The target is a protein of the tellurite resistance TerB family, from Alphaproteobacteria; the sequence used here may be a single domain of it. Its site is a largely helical surface, with nonpolar side chains alongside several acidic ones.

Target sequence: MEVDQNTRSQGPGRLIASLFAGLRGRGVDNVIDVPTAVMIPIVAAMLADGRVEPEELLQIESVCASSPIYERNSSAENDYIISRAGKLIQDHGLDGACQRACQCLSPALRETAFVHAVRVIFSDGYVGQLEREVIDKMISWLEMDRERARMMVDVVSVMQHTAIA

The starting design is a helical minibinder of 77 residues: SSEEIERYGDRALDLAKRGGLRLVRDYVRENVSEDELADVMEYIIEDRSDQAGTRAFRLVVLYLFFLTVAKDLRDAQ

Co-folded model of the target and the binder:
Amino acid sequence: MEVDQNTRSQGPGRLIASLFAGLRGRGVDNVIDVPTAVMIPIVAAMLADGRVEPEELLQIESVCASSPIYERNSSAENDYIISRAGKLIQDHGLDGACQRACQCLSPALRETAFVHAVRVIFSDGYVGQLEREVIDKMISWLEMDRERARMMVDVVSVMQHTAIA
Amino acid sequence: SSEEIERYGDRALDLAKRGGLRLVRDYVRENVSEDELADVMEYIIEDRSDQAGTRAFRLVVLYLFFLTVAKDLRDAQ
């Protein structure tokens, strides 16, 4: 019955942050492991316009269900990775978190993270100016070749065609 | 308690099947106090079960967390 005795808060944000502080005691706070580093750009894509849509979170869960990086984990383990990525973004901002992730990722894994981030950006099927600006920032944060990144965006865009395309 | 948390998971599964995460969110906001939510979240994070009701409930908790992060990012500008 010792849940959250030291972490009582007045709002959901404090409560949730206190809960994740308790999880920090499990020895992962100073090192960004590869699954978390890949998740940071993906969660950043969801957070980039200052709004959070349920469809974007569901797309992130879909990534976990089918990616070789996440698919053998339990859903609870993947939800922890997603939350840790969110905490790192909360602490360092979008720029800082993504640049930290870049330093922990091979060029190939930067591409993996980028493609999944673009899937999240396109999750509602519409791509406007804001979405293009987020993609442009992501290319810079992950230090990607722009022509190659553009080809990846085109492939994801094709994947979003509806049955009446 | 463990029994109450399992009931929340069972109800979340039923609601998710009928109307998706929006019904689960409304259920959590109406039926789970802030103090009780902390206990529920701690149990859910330690539970390795992949039961669909528990997963739906975790997704709502993540969604609420990300609303907080989004607000913090806006406030930092």

All structures and binding effects described here are computed, not measured. Every mutation is made in the binder, and each variant is built on and compared with the best design so far.

In the glycine 19 to arginine variant, the predicted interaction with the target is greatly strengthened. Neither residue makes a steady contact from this spot in helix 1, so the effect is probably indirect. The binder shifts, its Leu21 and Arg25 settle against the target's Pro54, and Arg25 forms a salt bridge with the target's Glu53. Arg19 is carried forward.

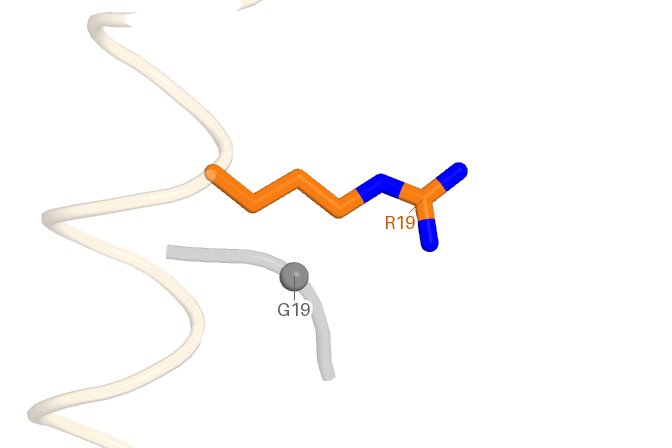
Glycine 19 to arginine, with no target residue near enough to draw; close-ups show the old side chain in gray, the new in orange and target residues in blue. Here and below, any dashes link polar atoms that lie close in one sampled model; the text follows the consensus of the predictions, so the two can differ.

When serine 49 to asparagine, leucine 62 to isoleucine and arginine 74 to methionine are introduced, the modelled complex is much weaker. Position 49 makes no steady contact either way. In helix 4, Ile62 trades the target's Ile82 and Ser83 for Leu57, and Met74 cannot supply arginine's hydrogen bond to the backbone of the target's Gly50. The binder also shifts, losing its Arg25 contacts, and no single cause can be isolated.

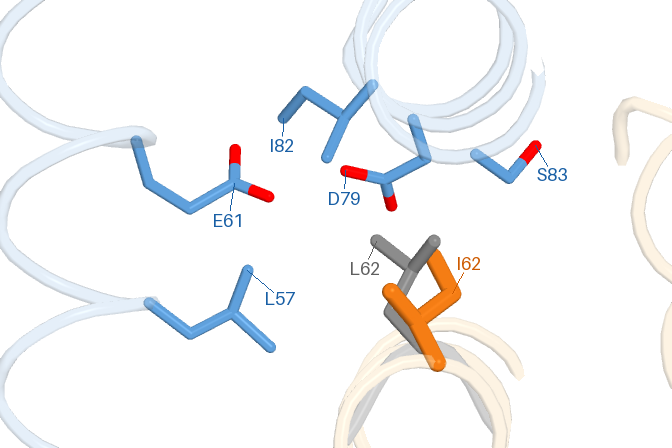
Leucine 62 to isoleucine, with target residues Leu57, Glu61, Asp79, Ile82 and Ser83.

With leucine 21 to isoleucine, arginine 58 to threonine and phenylalanine 65 to serine, predicted affinity worsens sharply. Ile21, in helix 2, lets go of the target's Pro54. Thr58 lacks arginine's salt bridge to the target's Asp79 and hydrogen bond to Ser75. Ser65 touches the target's Ile16 in place of Gly86 and Lys87. Lost charge pairing and lost bulk may both contribute.

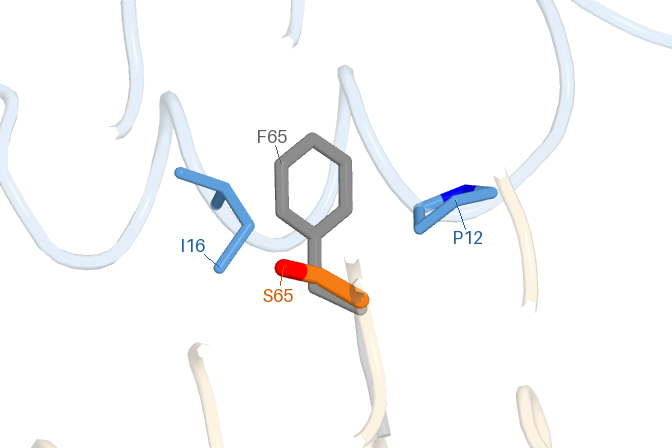
Phenylalanine 65 to serine, with the old binder laid onto the new pose, near target residues Pro12 and Ile16.

The combination of lysine 17 to phenylalanine, arginine 18 to leucine and phenylalanine 65 to tyrosine looks like a large downgrade in the model. Phe17 has no steady partner, but Leu18 extends its packing from the target's Leu58 to Pro54 and Glu55, and Tyr65 hydrogen bonds to the target backbone at Ser83 and Lys87. These gains do not explain the result, though the binder shifts and its Leu21 and Arg25 lose some packing.

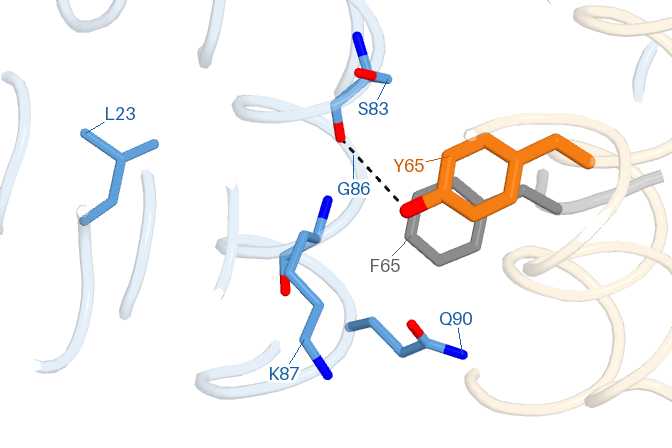
Phenylalanine 65 to tyrosine, with target residues Leu23, Ser83, Gly86, Lys87 and Gln90.

The computed effect of arginine 48 to histidine, phenylalanine 57 to histidine and aspartate 72 to asparagine is positive. Positions 48 and 57 make no steady contact before or after. Asn72 keeps aspartate's hydrogen bond to the target's Gln90 and adds packing, plausibly because a neutral amide is easier to bury. As the pose shifts, the binder's Arg58 gives up its hydrogen bond to the target's Ser75 and gains a salt bridge with Glu61. The credit cannot be divided, and all three mutations join Arg19 in the best design so far.

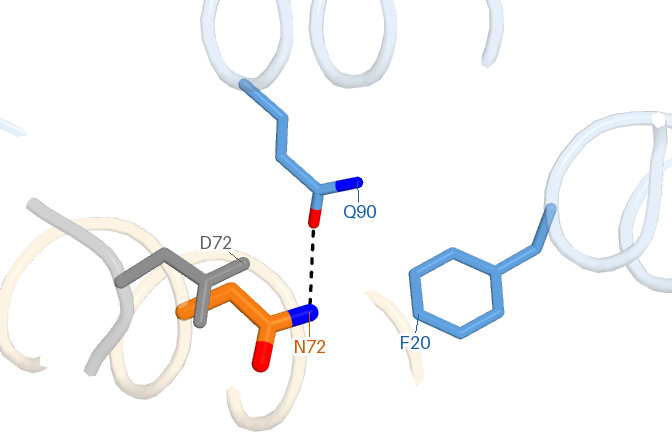
Aspartate 72 to asparagine, with target residues Phe20 and Gln90.

Taken together, leucine 21 to alanine, valine 61 to asparagine and tyrosine 63 to tryptophan are a large predicted loss for binding. No reliable arrangement of the complex emerges, so the new contacts are unknown. The original side chains all rest on nonpolar parts of the target: Leu21 on Pro54, Val61 on Ile16, and Tyr63 on Val52 and Pro54. A smaller, more polar or bulkier replacement could each disturb that fit.

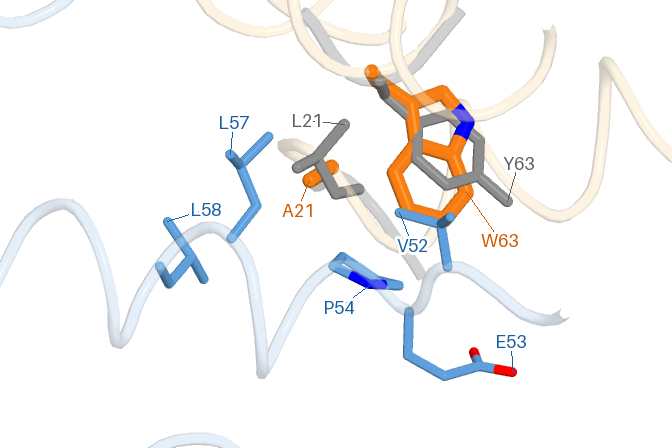
Tyrosine 63 to tryptophan and leucine 21 to alanine, with target residues Val52, Glu53, Pro54, Leu57 and Leu58.

In the arginine 22 to alanine variant, the predicted interaction is essentially preserved. The salt bridge from helix 2 to the target's Glu55 disappears, and alanine only grazes Pro54. This ion pair apparently contributes little, perhaps because water competes for both charges. With nothing gained, Arg22 stays.

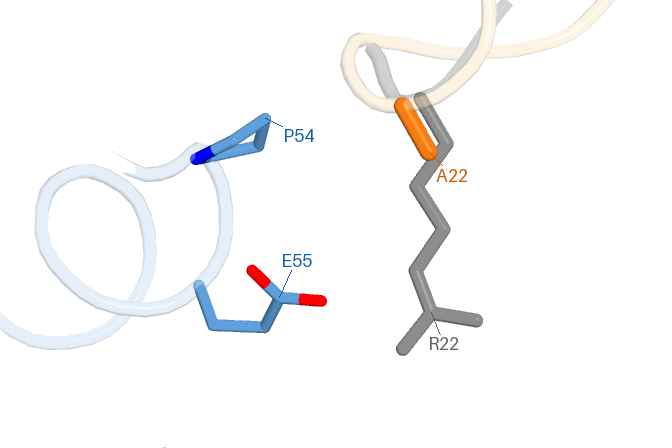
Arginine 22 to alanine, with target residues Pro54 and Glu55.

When glycine 53 to asparagine is introduced, the modelled complex is about as tight as before. Glycine, in the loop preceding helix 4, just brushes the target's Pro12, whereas asparagine packs against it. A small polar side chain seems to fit without adding much, and Gly53 is retained.

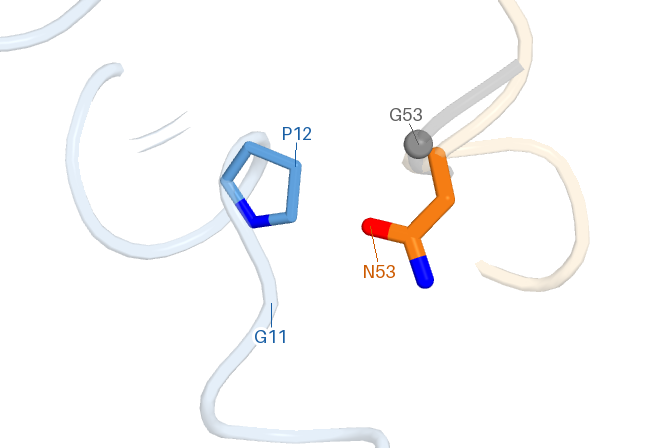
Glycine 53 to asparagine, with target residues Gly11 and Pro12.

With phenylalanine 65 to leucine, predicted affinity worsens. Leucine still meets the target's Ile16 and Ser83 but no longer reaches Phe20, and the binder's Arg58 loses its salt bridge to the target's Glu61. Since this mutation stands alone, it suggests that nonpolar character is not enough here, and that the ring's size and shape matter.

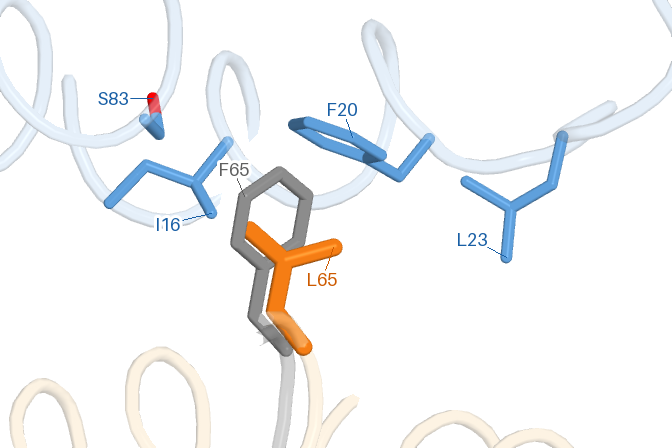
Phenylalanine 65 to leucine, with target residues Ile16, Phe20, Leu23 and Ser83.

Checked by computation, leucine 21 to lysine, arginine 22 to glutamate and valine 69 to isoleucine look like a major downgrade. Ile69 adds the target's Gly86 to valine's partners, Leu47 and Gln90. However, positions 21 and 22 lose their contacts, and the binder's Arg25 and Arg29 part from the target's Glu53. Because alanine is tolerated at 22, the missing Glu55 salt bridge is an unlikely cause; repulsion of the new glutamate, or the loss of leucine's packing, is more plausible.

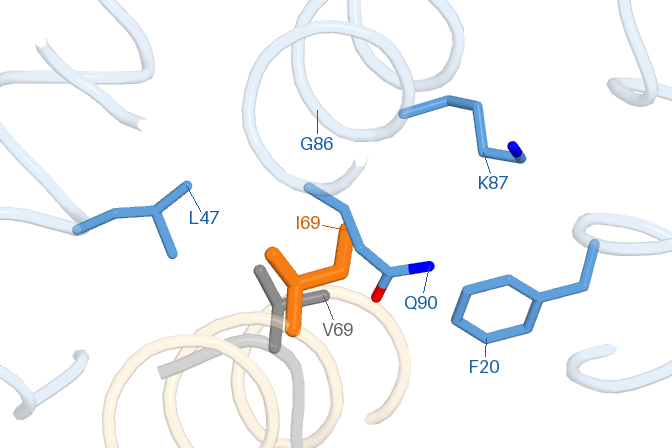
Valine 69 to isoleucine, with target residues Phe20, Leu47, Gly86, Lys87 and Gln90.

The predicted effect of arginine 58 to leucine, phenylalanine 66 to leucine and leucine 73 to glutamine is strongly negative. Leu58 cannot form arginine's salt bridges with the target's Glu61 and Asp79. Phe66 fills a pocket lined by the target's Val43, Met46, Leu47, Val52, Leu57, Ile82 and Gly86, of which leucine reaches only Met46 and Val52. Polar Gln73 makes only glancing contacts, where leucine packed on the target's Leu47 and Ile89. Any of these losses could matter.

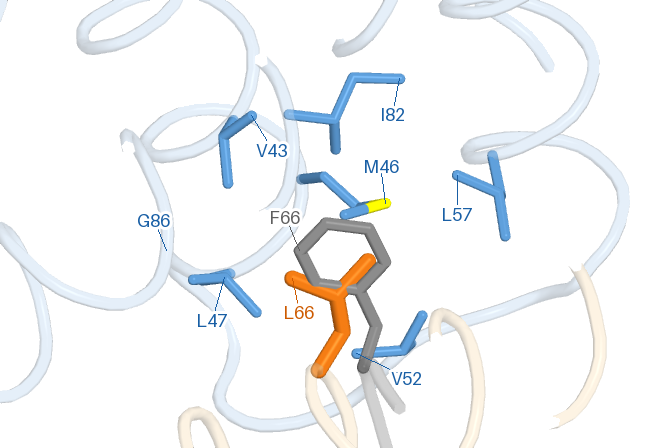
Phenylalanine 66 to leucine, with target residues Val43, Met46, Leu47, Val52, Leu57, Ile82 and Gly86.

As modelled, leucine 21 to valine, arginine 22 to glutamate and arginine 58 to lysine amount to a heavy loss for binding. The complex has no dependable pose from which to read contacts. Lysine keeps the positive charge but may span the target's Glu61 and Asp79 less well than arginine's broad tip, while Glu22 again brings an acid toward the target's Glu55.

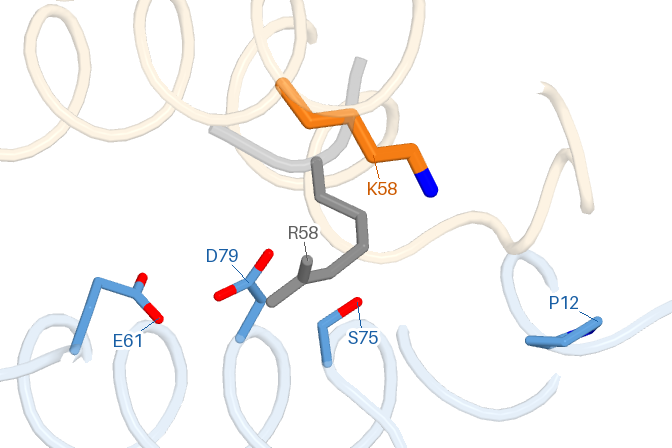
Arginine 58 to lysine, with target residues Pro12, Glu61, Ser75 and Asp79.

In the variant with arginine 22 to phenylalanine, serine 49 to aspartate and phenylalanine 66 to leucine, the computed interaction is weakened. Phe22 replaces a salt bridge with packing on the target's Pro54, Glu55 and Leu58, and position 49 remains out of contact. Leu66 again touches only the target's Met46 and Val52, making the underfilled pocket the likeliest explanation.

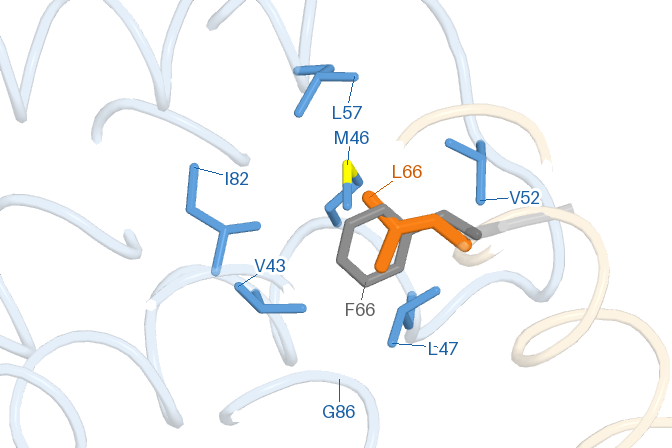
Phenylalanine 66 to leucine, with target residues Val43, Met46, Leu47, Val52, Leu57, Ile82 and Gly86.

When leucine 21 to valine, phenylalanine 65 to histidine and phenylalanine 66 to glutamate are introduced, the predicted complex is far weaker. Val21 keeps the target's Pro54 and adds Leu58. His65, like leucine at that position, misses the target's Phe20. Glu66 reaches only the target's Met46 and Val52 and brings a charge to a nonpolar pocket, which is probably costly.

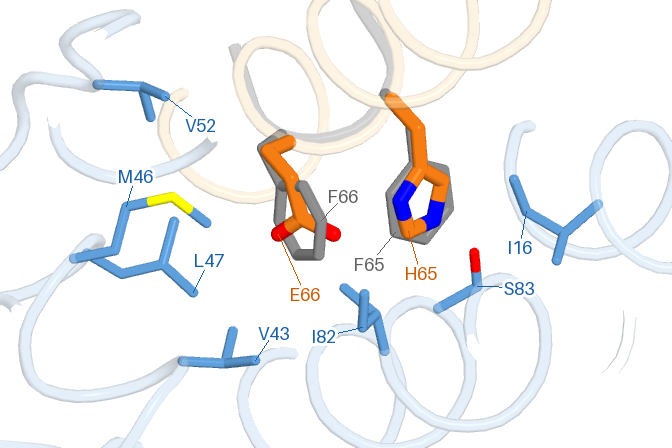
Phenylalanine 66 to glutamate and phenylalanine 65 to histidine, with target residues including Ile16, Met46, Val52 and Ser83.

With glycine 53 to arginine, computed affinity worsens greatly. Arginine grazes the target's Leu19 instead of Pro12, and the binder shifts. Despite some new packing on the target's Leu15 and Leu58, the binder's Arg58 loses the target's Glu61 and its Val61 leaves the target's Ile16. Since asparagine is tolerated here, arginine's length or charge is the probable difficulty.

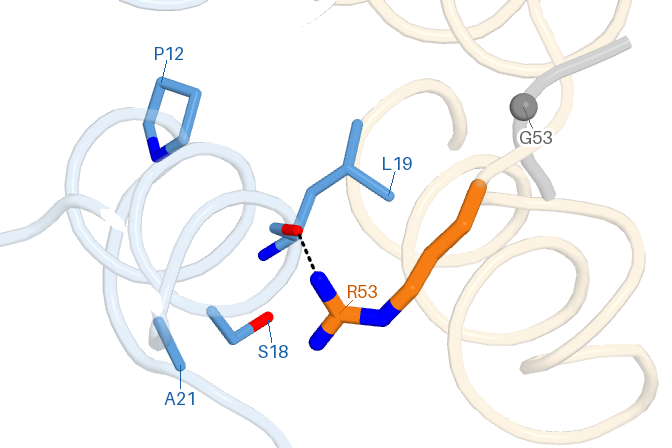
Glycine 53 to arginine, with target residues Pro12, Ser18, Leu19 and Ala21.

The best design overall carries glycine 19 to arginine, arginine 48 to histidine, phenylalanine 57 to histidine and aspartate 72 to asparagine. It is predicted to bind far better than the starting design, with a confidently modelled interface.

Final sequence: SSEEIERYGDRALDLAKRRGLRLVRDYVRENVSEDELADVMEYIIEDHSDQAGTRAHRLVVLYLFFLTVAKNLRDAQ

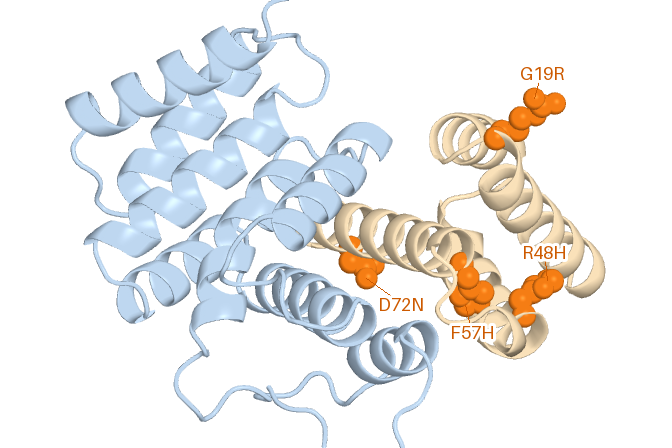
The final complex, with the target in pale blue, the binder in pale orange and side chains that differ from the start as orange spheres.

The predictions favor a binder that lays a largely nonpolar helix across this site, with Phe66 in the pocket around the target's Met46 and Val52, and Phe65 against the target's Ile16 and Phe20. They also favor keeping Leu21 and Tyr63 on the target's Pro54, and Val61, Leu62 and Leu73 on neighboring nonpolar surface, although these positions, like 66, are changed only in combination.

Around that core, the favored design pairs Arg58 with the target's Glu61 and Asp79, Arg25 and Arg29 with its Glu53, Asn72 with its Gln90, and Arg74 with its Gly50 backbone. Arg19 helps without a steady contact, whereas Arg22 can give way to alanine. The models argue against smaller or polar replacements for the two phenylalanines, against arginine at position 53 and, less certainly, against an acid at position 22.